Student: What is the target, and where is the antibody meant to sit?

Tutor: It is a DUF4440 domain-containing protein from Burkholderiaceae, possibly just one domain of it. The site is a largely helical patch with adjoining strand and loop residues. All structures and binding effects here are inferred by computation, not observed.

Student: The target sequence is: MDENGIRELEGRLQKAMLSSDADALDALLADDLSFVDATGKVWTKTDDLNGHRYGLQRIEQLDVEEQTVRVYEKCAVTVTRVALRGSFGGAPFAGSLRYTRTWCETGGAWRVVAAHCGLVPF

The starting antibody Fv is: VH: QVQLVQSGAEVKKPGASVKVSCKGSGYSYDYIVIHWVRQAPGQRLEWIGEIEVQFGTTKYNQKFKGRVTLTVDISASTAYMELSSLRSEDTAVYYCARKNILKGDVIWGQGTLVTVSS VL: DVVMTQSPLSLPVTPGEPASISCRSSQSLKRSKSFSLLNWYLQKPGQSPQLLIYGGSNRASGVPDRFSGSGSGTDFTLKISRVEAEDVGVYYCMQDLVPPRTFGQGTKVEIK

The predicted pose of the binder on its target:
Amino acid sequence: MDENGIRELEGRLQKAMLSSDADALDALLADDLSFVDATGKVWTKTDDLNGHRYGLQRIEQLDVEEQTVRVYEKCAVTVTRVALRGSFGGAPFAGSLRYTRTWCETGGAWRVVAAHCGLVPF
Amino acid sequence: QVQLVQSGAEVKKPGASVKVSCKGSGYSYDYIVIHWVRQAPGQRLEWIGEIEVQFGTTKYNQKFKGRVTLTVDISASTAYMELSSLRSEDTAVYYCARKNILKGDVIWGQGTLVTVSS
Amino acid sequence: DVVMTQSPLSLPVTPGEPASISCRSSQSLKRSKSFSLLNWYLQKPGQSPQLLIYGGSNRASGVPDRFSGSGSGTDFTLKISRVEAEDVGVYYCMQDLVPPRTFGQGTKVEIK
């Protein structure tokens, strides 16, 4: 897996987030995922999937502004800055976020095993 | 441990209002929706409405057409349903149900009998 | 409103035997290939409803594995692999896709 392959995986993930495609997310997220959101709450894979399945989070616009990729033998780390617009729990939001994701290869598939997102002040 | 405890039974006359409380112990405010559902004698369950606790966003069954108001007092960990302009057909057991969106679980209060009679 | 139709409405059962309850919705409840916004509840005599299945096929916490949900879109089935005496009550399906959330008529399960 090279840097361009990881950028393609990030693109698939972003598309799945934008369309709330829980089946695509299920394929891209490790079963033991830990995702830390901007408030410090830790989400499991099931939490993230259910957030999309029940319409808790709706992403209406997602634009990648910056992305770096570091590739190692069986893993990769991405840092992706995005501009988001959407709603959460029915409340609108808009802003810039920076995601750090760790991708790992197991069983012939690359999956996100850890992620953290933080707010980006301008 | 989360439990929902509802206020006690009420007897009301037609035209009055009733306010049913639903107190949770250990309320988490994030990702919680409180549903209100009633069951008239011998009838199926009927959804009244829901309130998303963190932001106060409400959705109502149009059947009740402005007669129902859902609120939450976060500091008291208590949700409320107020039903106004009561009619005899509003006689039912009223339930609150707490849905944790992220875990997919739903727990129910014990129910509150509201009897509307002249 | 989405109409939920259960069959049968009454289901006498013998302990140890399997049971099956059908639920049909007037429109698709499908959210994704693997997830439909369909819940199953059991209301035991004199009790509040309790969740058995969410998302069409996901067993709620603490629910015995003899309960399973299947189906997608408009047609759903709740199965009990071996009915026990404690399983008596009224079973409801509920759609959670669009307001107003709606319930089926209920299926009364009782021991023969």

I use HC and LC for its heavy and light chains, each numbered sequentially, and call the best design so far the template. What does LC Asp96 to Trp do?

Tutor: Predicted binding is greatly reduced. This CDR-L3 aspartate only grazes target Tyr54, and the variant has no reliable pose. There may be too little room for tryptophan.

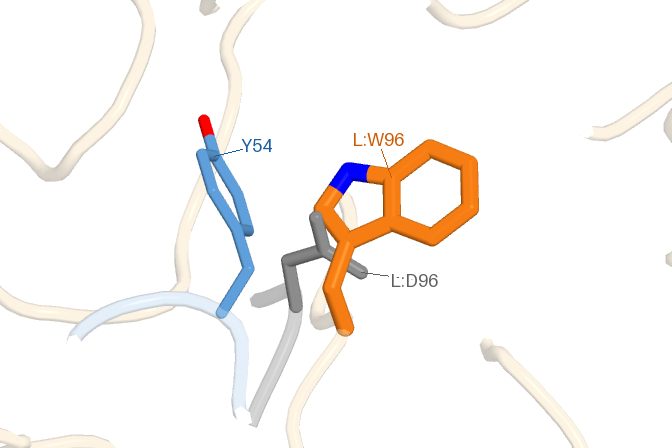
LC Asp96 to Trp near target Tyr54, with the old side chain gray, the new one orange and target residues blue. Throughout, dashed lines are the polar contacts of just the one model drawn; the text follows the consensus of the predictions, so the two can differ.

Student: And HC Gly104 to Ser, in CDR-H3?

Tutor: This variant is less likely to bind, by the model. Glycine lies at the fringe of target Asn50, and with serine the antibody cannot be placed confidently. The loop may need glycine's small size or flexibility.

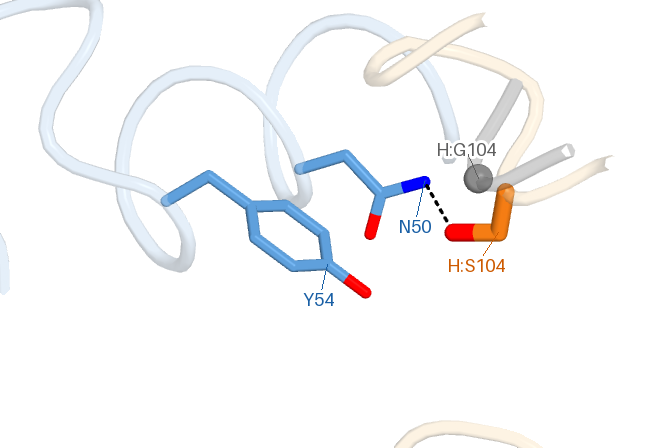
HC Gly104 to Ser, with target Asn50 and Tyr54.

Student: What about LC Tyr54 to Phe, in the framework?

Tutor: Predicted binding is sharply reduced. The antibody's tyrosine only brushes the target's own Tyr54, yet removing its hydroxyl leaves the pose uncertain. So faint a contact does not explain the loss.

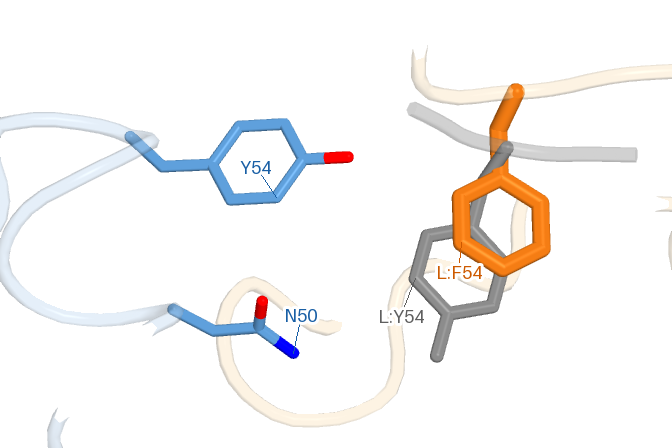
LC Tyr54 to Phe, with target Asn50 and Tyr54.

Student: How does HC Glu52 to Leu fare?

Tutor: Predicted binding is greatly improved, and this variant becomes the template. In CDR-H2, glutamate hardly reaches target Gly89, whereas leucine rests against it. A nonpolar side chain probably suits this spot because it can cover the glycine without burying a charge.

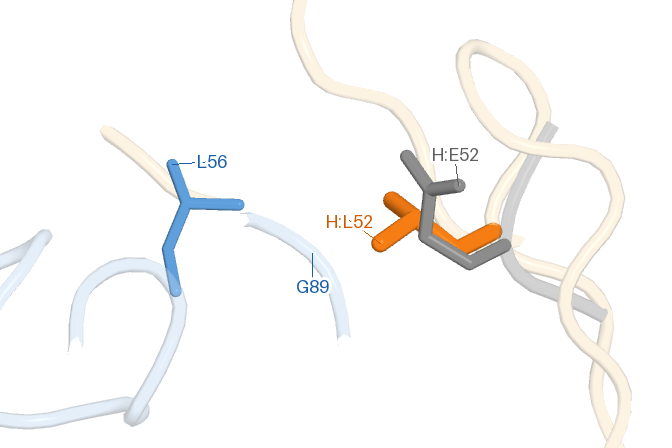
HC Glu52 to Leu, with target Leu56 and Gly89.

Student: What happens with HC Leu102 to Ile?

Tutor: By the model, it is far less likely to bind. This CDR-H3 leucine nestles against target Trp43, Asp47 and Leu56, while its backbone hydrogen-bonds to target Asn50. Isoleucine yields no dependable pose. It is similarly hydrophobic but branches nearer the backbone, so shape seems to matter.

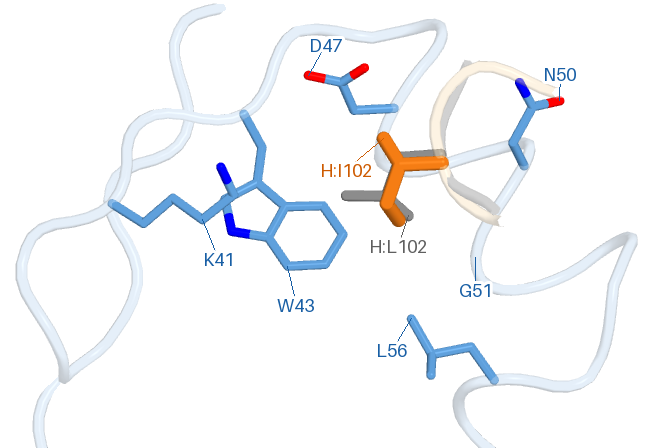
HC Leu102 to Ile, with target Trp43, Asp47, Asn50 and Leu56.

Student: And LC Ser32 to Asp, in CDR-L1?

Tutor: Predicted binding is improved, so this replacement joins HC Leu52 in the template. Serine hydrogen-bonds to target Asp23. Aspartate instead lies against target Ala22 and forms a salt bridge with target Arg53, which also gains a hydrogen bond from LC Ser34. These gains apparently outweigh having a like charge near target Asp23.

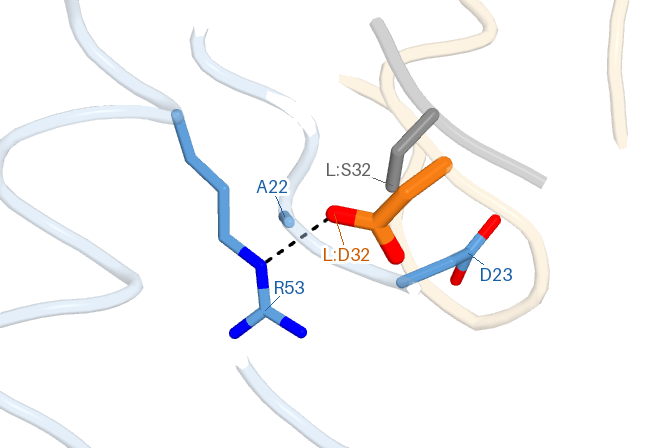
LC Ser32 to Asp, with target Ala22, Asp23 and Arg53.

Student: What does HC Gly104 to Met do?

Tutor: It reduces predicted binding. Glycine skims target Asn50 and Tyr54, while methionine presses on that tyrosine, and LC Asp32 gains contact with target Asp23. However, HC Ile101 loses its packing on target Tyr54, and LC Ser34 its bond to target Arg53. Together with the serine variant, this suggests that a side chain here disturbs the surrounding fit.

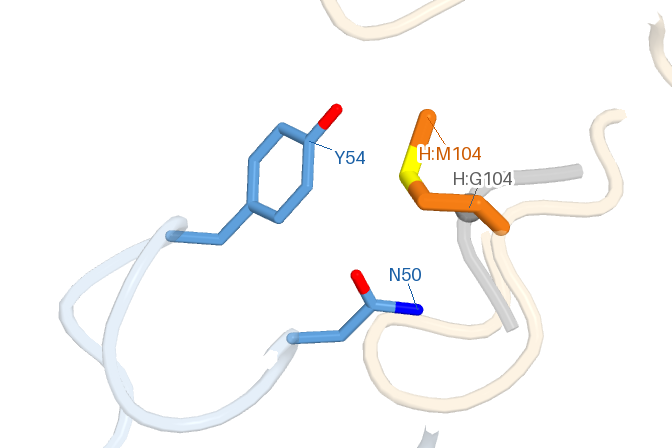
HC Gly104 to Met, with target Asn50 and Tyr54.

Student: How about HC Tyr31 to Leu, in CDR-H1?

Tutor: The model makes it less likely to bind. In the template, tyrosine spans target Lys41, Trp43, Leu56 and Phe88. Leucine keeps only Trp43 and Phe88 of these, and the salt bridge from HC Asp30 to target Lys41 disappears. The broad ring probably covers this patch more fully.

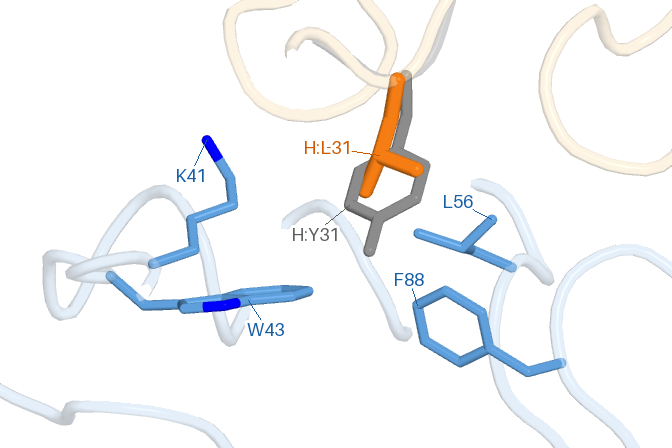
HC Tyr31 to Leu, with target Lys41, Trp43, Leu56 and Phe88.

Student: And LC Lys33 to Ser?

Tutor: Predicted binding is essentially unchanged, and the template keeps lysine. Either residue at this CDR-L1 position hydrogen-bonds to target Asp23 through its backbone. Serine trades lysine's packing there for another hydrogen bond, apparently an even exchange.

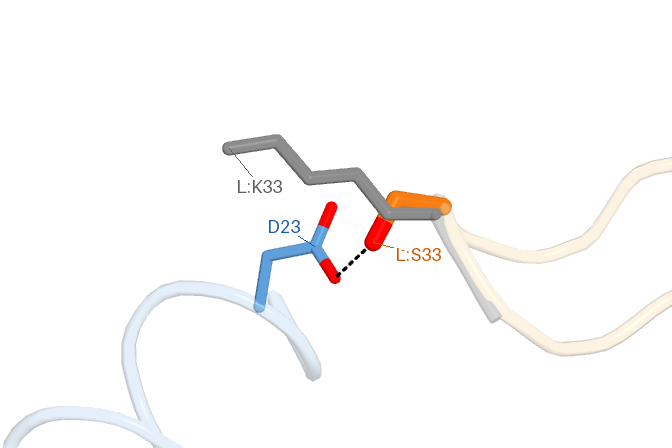
LC Lys33 to Ser, with target Asp23.

Student: What follows from HC Phe55 to Val, in CDR-H2?

Tutor: The variant is about as likely to bind, by the model, so phenylalanine stays. Its ring lies against target Phe88, Gly89 and Ala91, which valine scarcely reaches. That packing seems to contribute little.

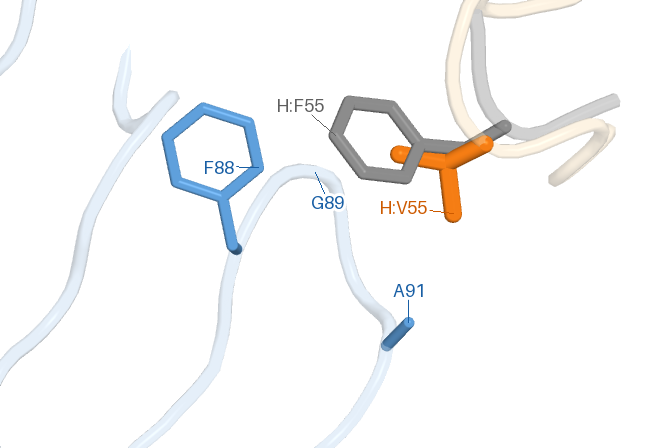
HC Phe55 to Val, with target Phe88, Gly89 and Ala91.

Student: What about LC Arg31 to Trp, in CDR-L1?

Tutor: Predicted binding is strongly reduced. Arginine hydrogen-bonds to the backbone of target Ser20, His52 and Arg53, and leans on that last residue. Tryptophan packs against target His52 and Arg53 without those bonds, and LC Ser34 loses its bond to target Arg53. Packing appears a poor substitute for arginine's spread of hydrogen-bond donors.

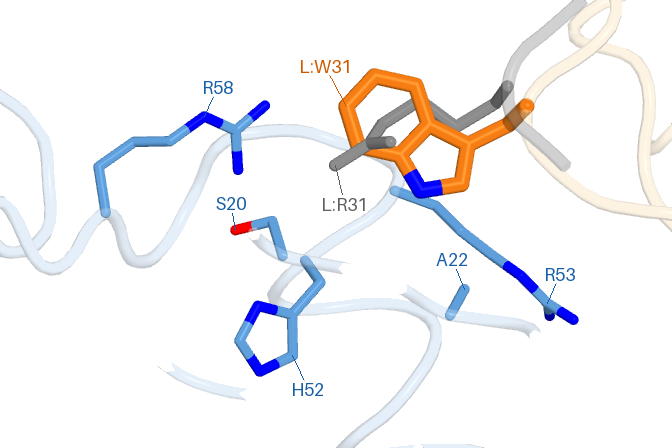
LC Arg31 to Trp, with target Ser20, His52 and Arg53.

Student: And LC Leu37 to Trp, in the same loop?

Tutor: It is much less likely to bind, according to the model. Leucine sits against target Tyr54, and tryptophan gives no trustworthy pose. The larger ring may crowd that tyrosine.

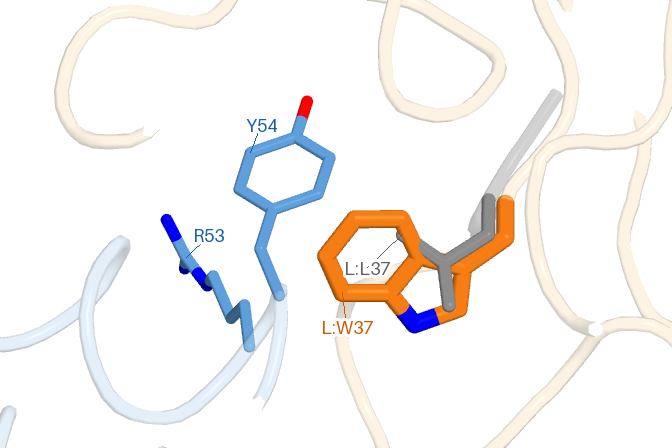
LC Leu37 to Trp, overlaid on the template's pose, with target Arg53 and Tyr54.

Student: How does LC Arg31 to Asp fare?

Tutor: Predicted binding is greatly reduced, and the pose is uncertain. Aspartate is short and cannot donate arginine's hydrogen bonds to the target backbone. Losing those bonds could account for both this result and the one for tryptophan at this position.

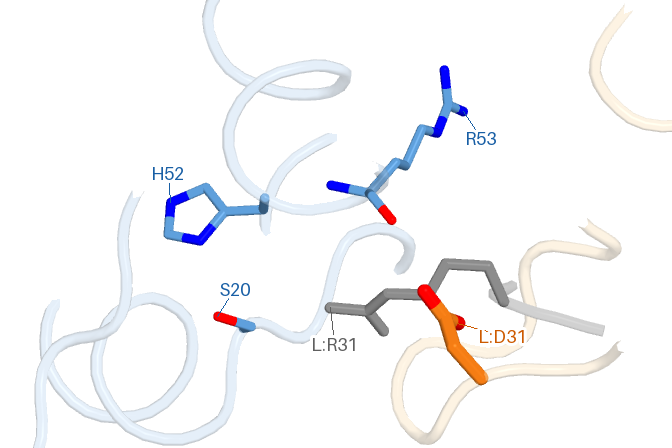
LC Arg31 to Asp, overlaid on the template's pose, with target Ser20, His52 and Arg53.

Student: What does HC Phe55 to Ile do?

Tutor: It leaves predicted binding about unchanged, and the template stands. Isoleucine keeps the packing against target Phe88 and Gly89 but not Ala91. As with valine, the aromatic ring looks dispensable.

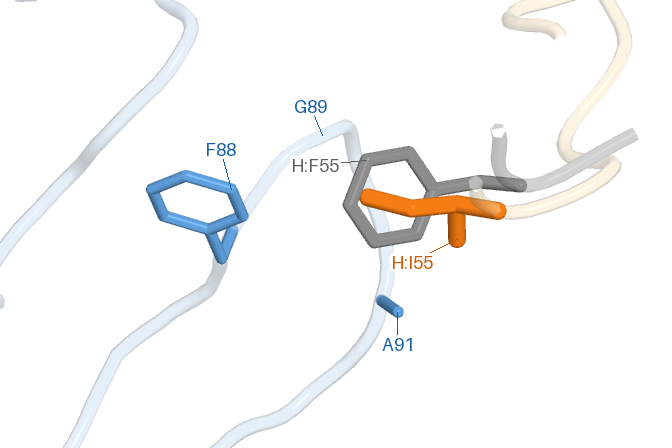
HC Phe55 to Ile, with target Phe88, Gly89 and Ala91.

Student: And LC Asp32 to His?

Tutor: Predicted binding is sharply reduced. Histidine hydrogen-bonds to the backbone of target Ser20 and Ala22 and touches target Asp21, Ala22 and Arg53, but aspartate's salt bridge is gone. LC Ser34 also switches its bond from target Arg53 to Asp23. Losing these polar links to the arginine may matter, though serine lacks them too, so histidine's bulk could add to the cost.

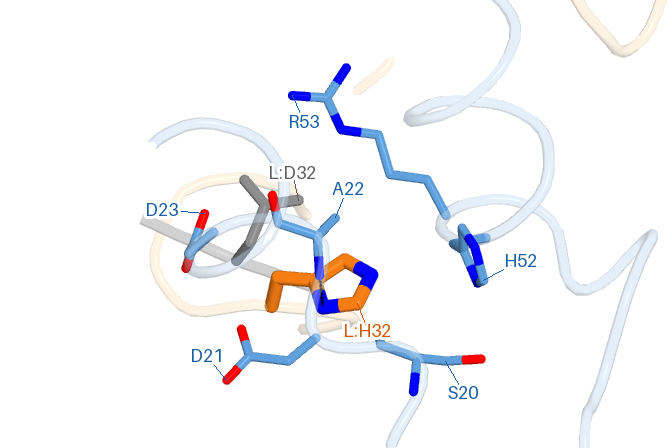
LC Asp32 to His, with target Ser20, Asp21, Ala22, Asp23 and Arg53.

Student: What about LC Tyr54 to Met?

Tutor: By the model, this variant is less likely to bind. The light touch on target Tyr54 gives way to no consistent target contact, and LC Arg31 comes near the like charge of target Arg58. The antibody's tyrosine may support nearby loops in a way neither methionine nor phenylalanine does, but the contacts do not establish that.

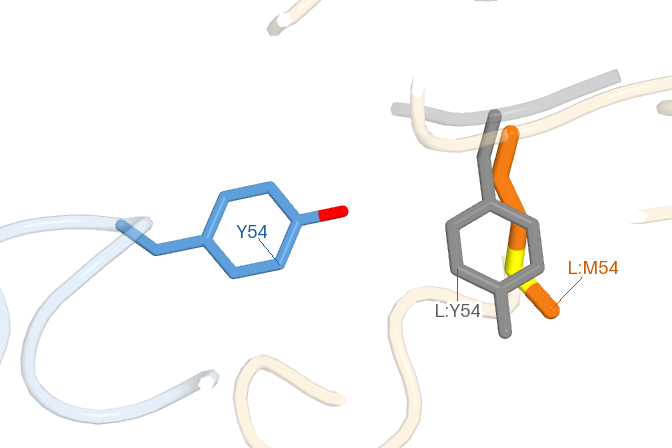
LC Tyr54 to Met, with target Tyr54.

Student: Which design is best overall?

Tutor: The one carrying HC Glu52 to Leu and LC Ser32 to Asp. Its predicted binding is greatly improved over the start, and its interface is modelled with confidence. Its sequence is: VH: QVQLVQSGAEVKKPGASVKVSCKGSGYSYDYIVIHWVRQAPGQRLEWIGEILVQFGTTKYNQKFKGRVTLTVDISASTAYMELSSLRSEDTAVYYCARKNILKGDVIWGQGTLVTVSS VL: DVVMTQSPLSLPVTPGEPASISCRSSQSLKRDKSFSLLNWYLQKPGQSPQLLIYGGSNRASGVPDRFSGSGSGTDFTLKISRVEAEDVGVYYCMQDLVPPRTFGQGTKVEIK

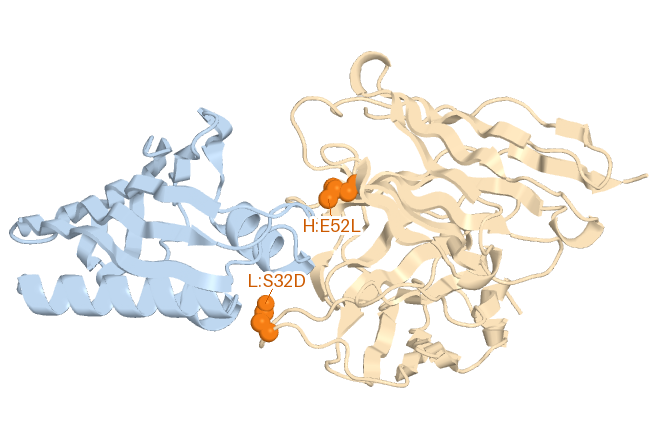
The whole final complex, with the target pale blue, the antibody pale orange, and the changed side chains, HC Leu52 and LC Asp32, as orange spheres.

Student: So what does this target want from a binder?

Tutor: The predictions favor closely fitted hydrophobic and aromatic side chains: HC Leu102 and Tyr31 on target Trp43 and Leu56, HC Leu52 on target Gly89, and LC Leu37 on target Tyr54. They also favor specific polar partners, with LC Arg31 donating hydrogen bonds to the target backbone and LC Asp32 pairing with target Arg53. Salt bridges from HC Asp30 to target Lys41 and HC Lys103 to target Asp47 appear too, though no variant replaces those residues.

HC position 55 tolerates smaller hydrophobic residues, and LC position 33 accepts serine. The predictions favor keeping HC Gly104 and LC Tyr54 despite their faint contacts. They argue against tryptophan at LC positions 37 and 96, branching near the backbone at HC position 102, and giving up the charged side chains at LC positions 31 and 32 for extra packing.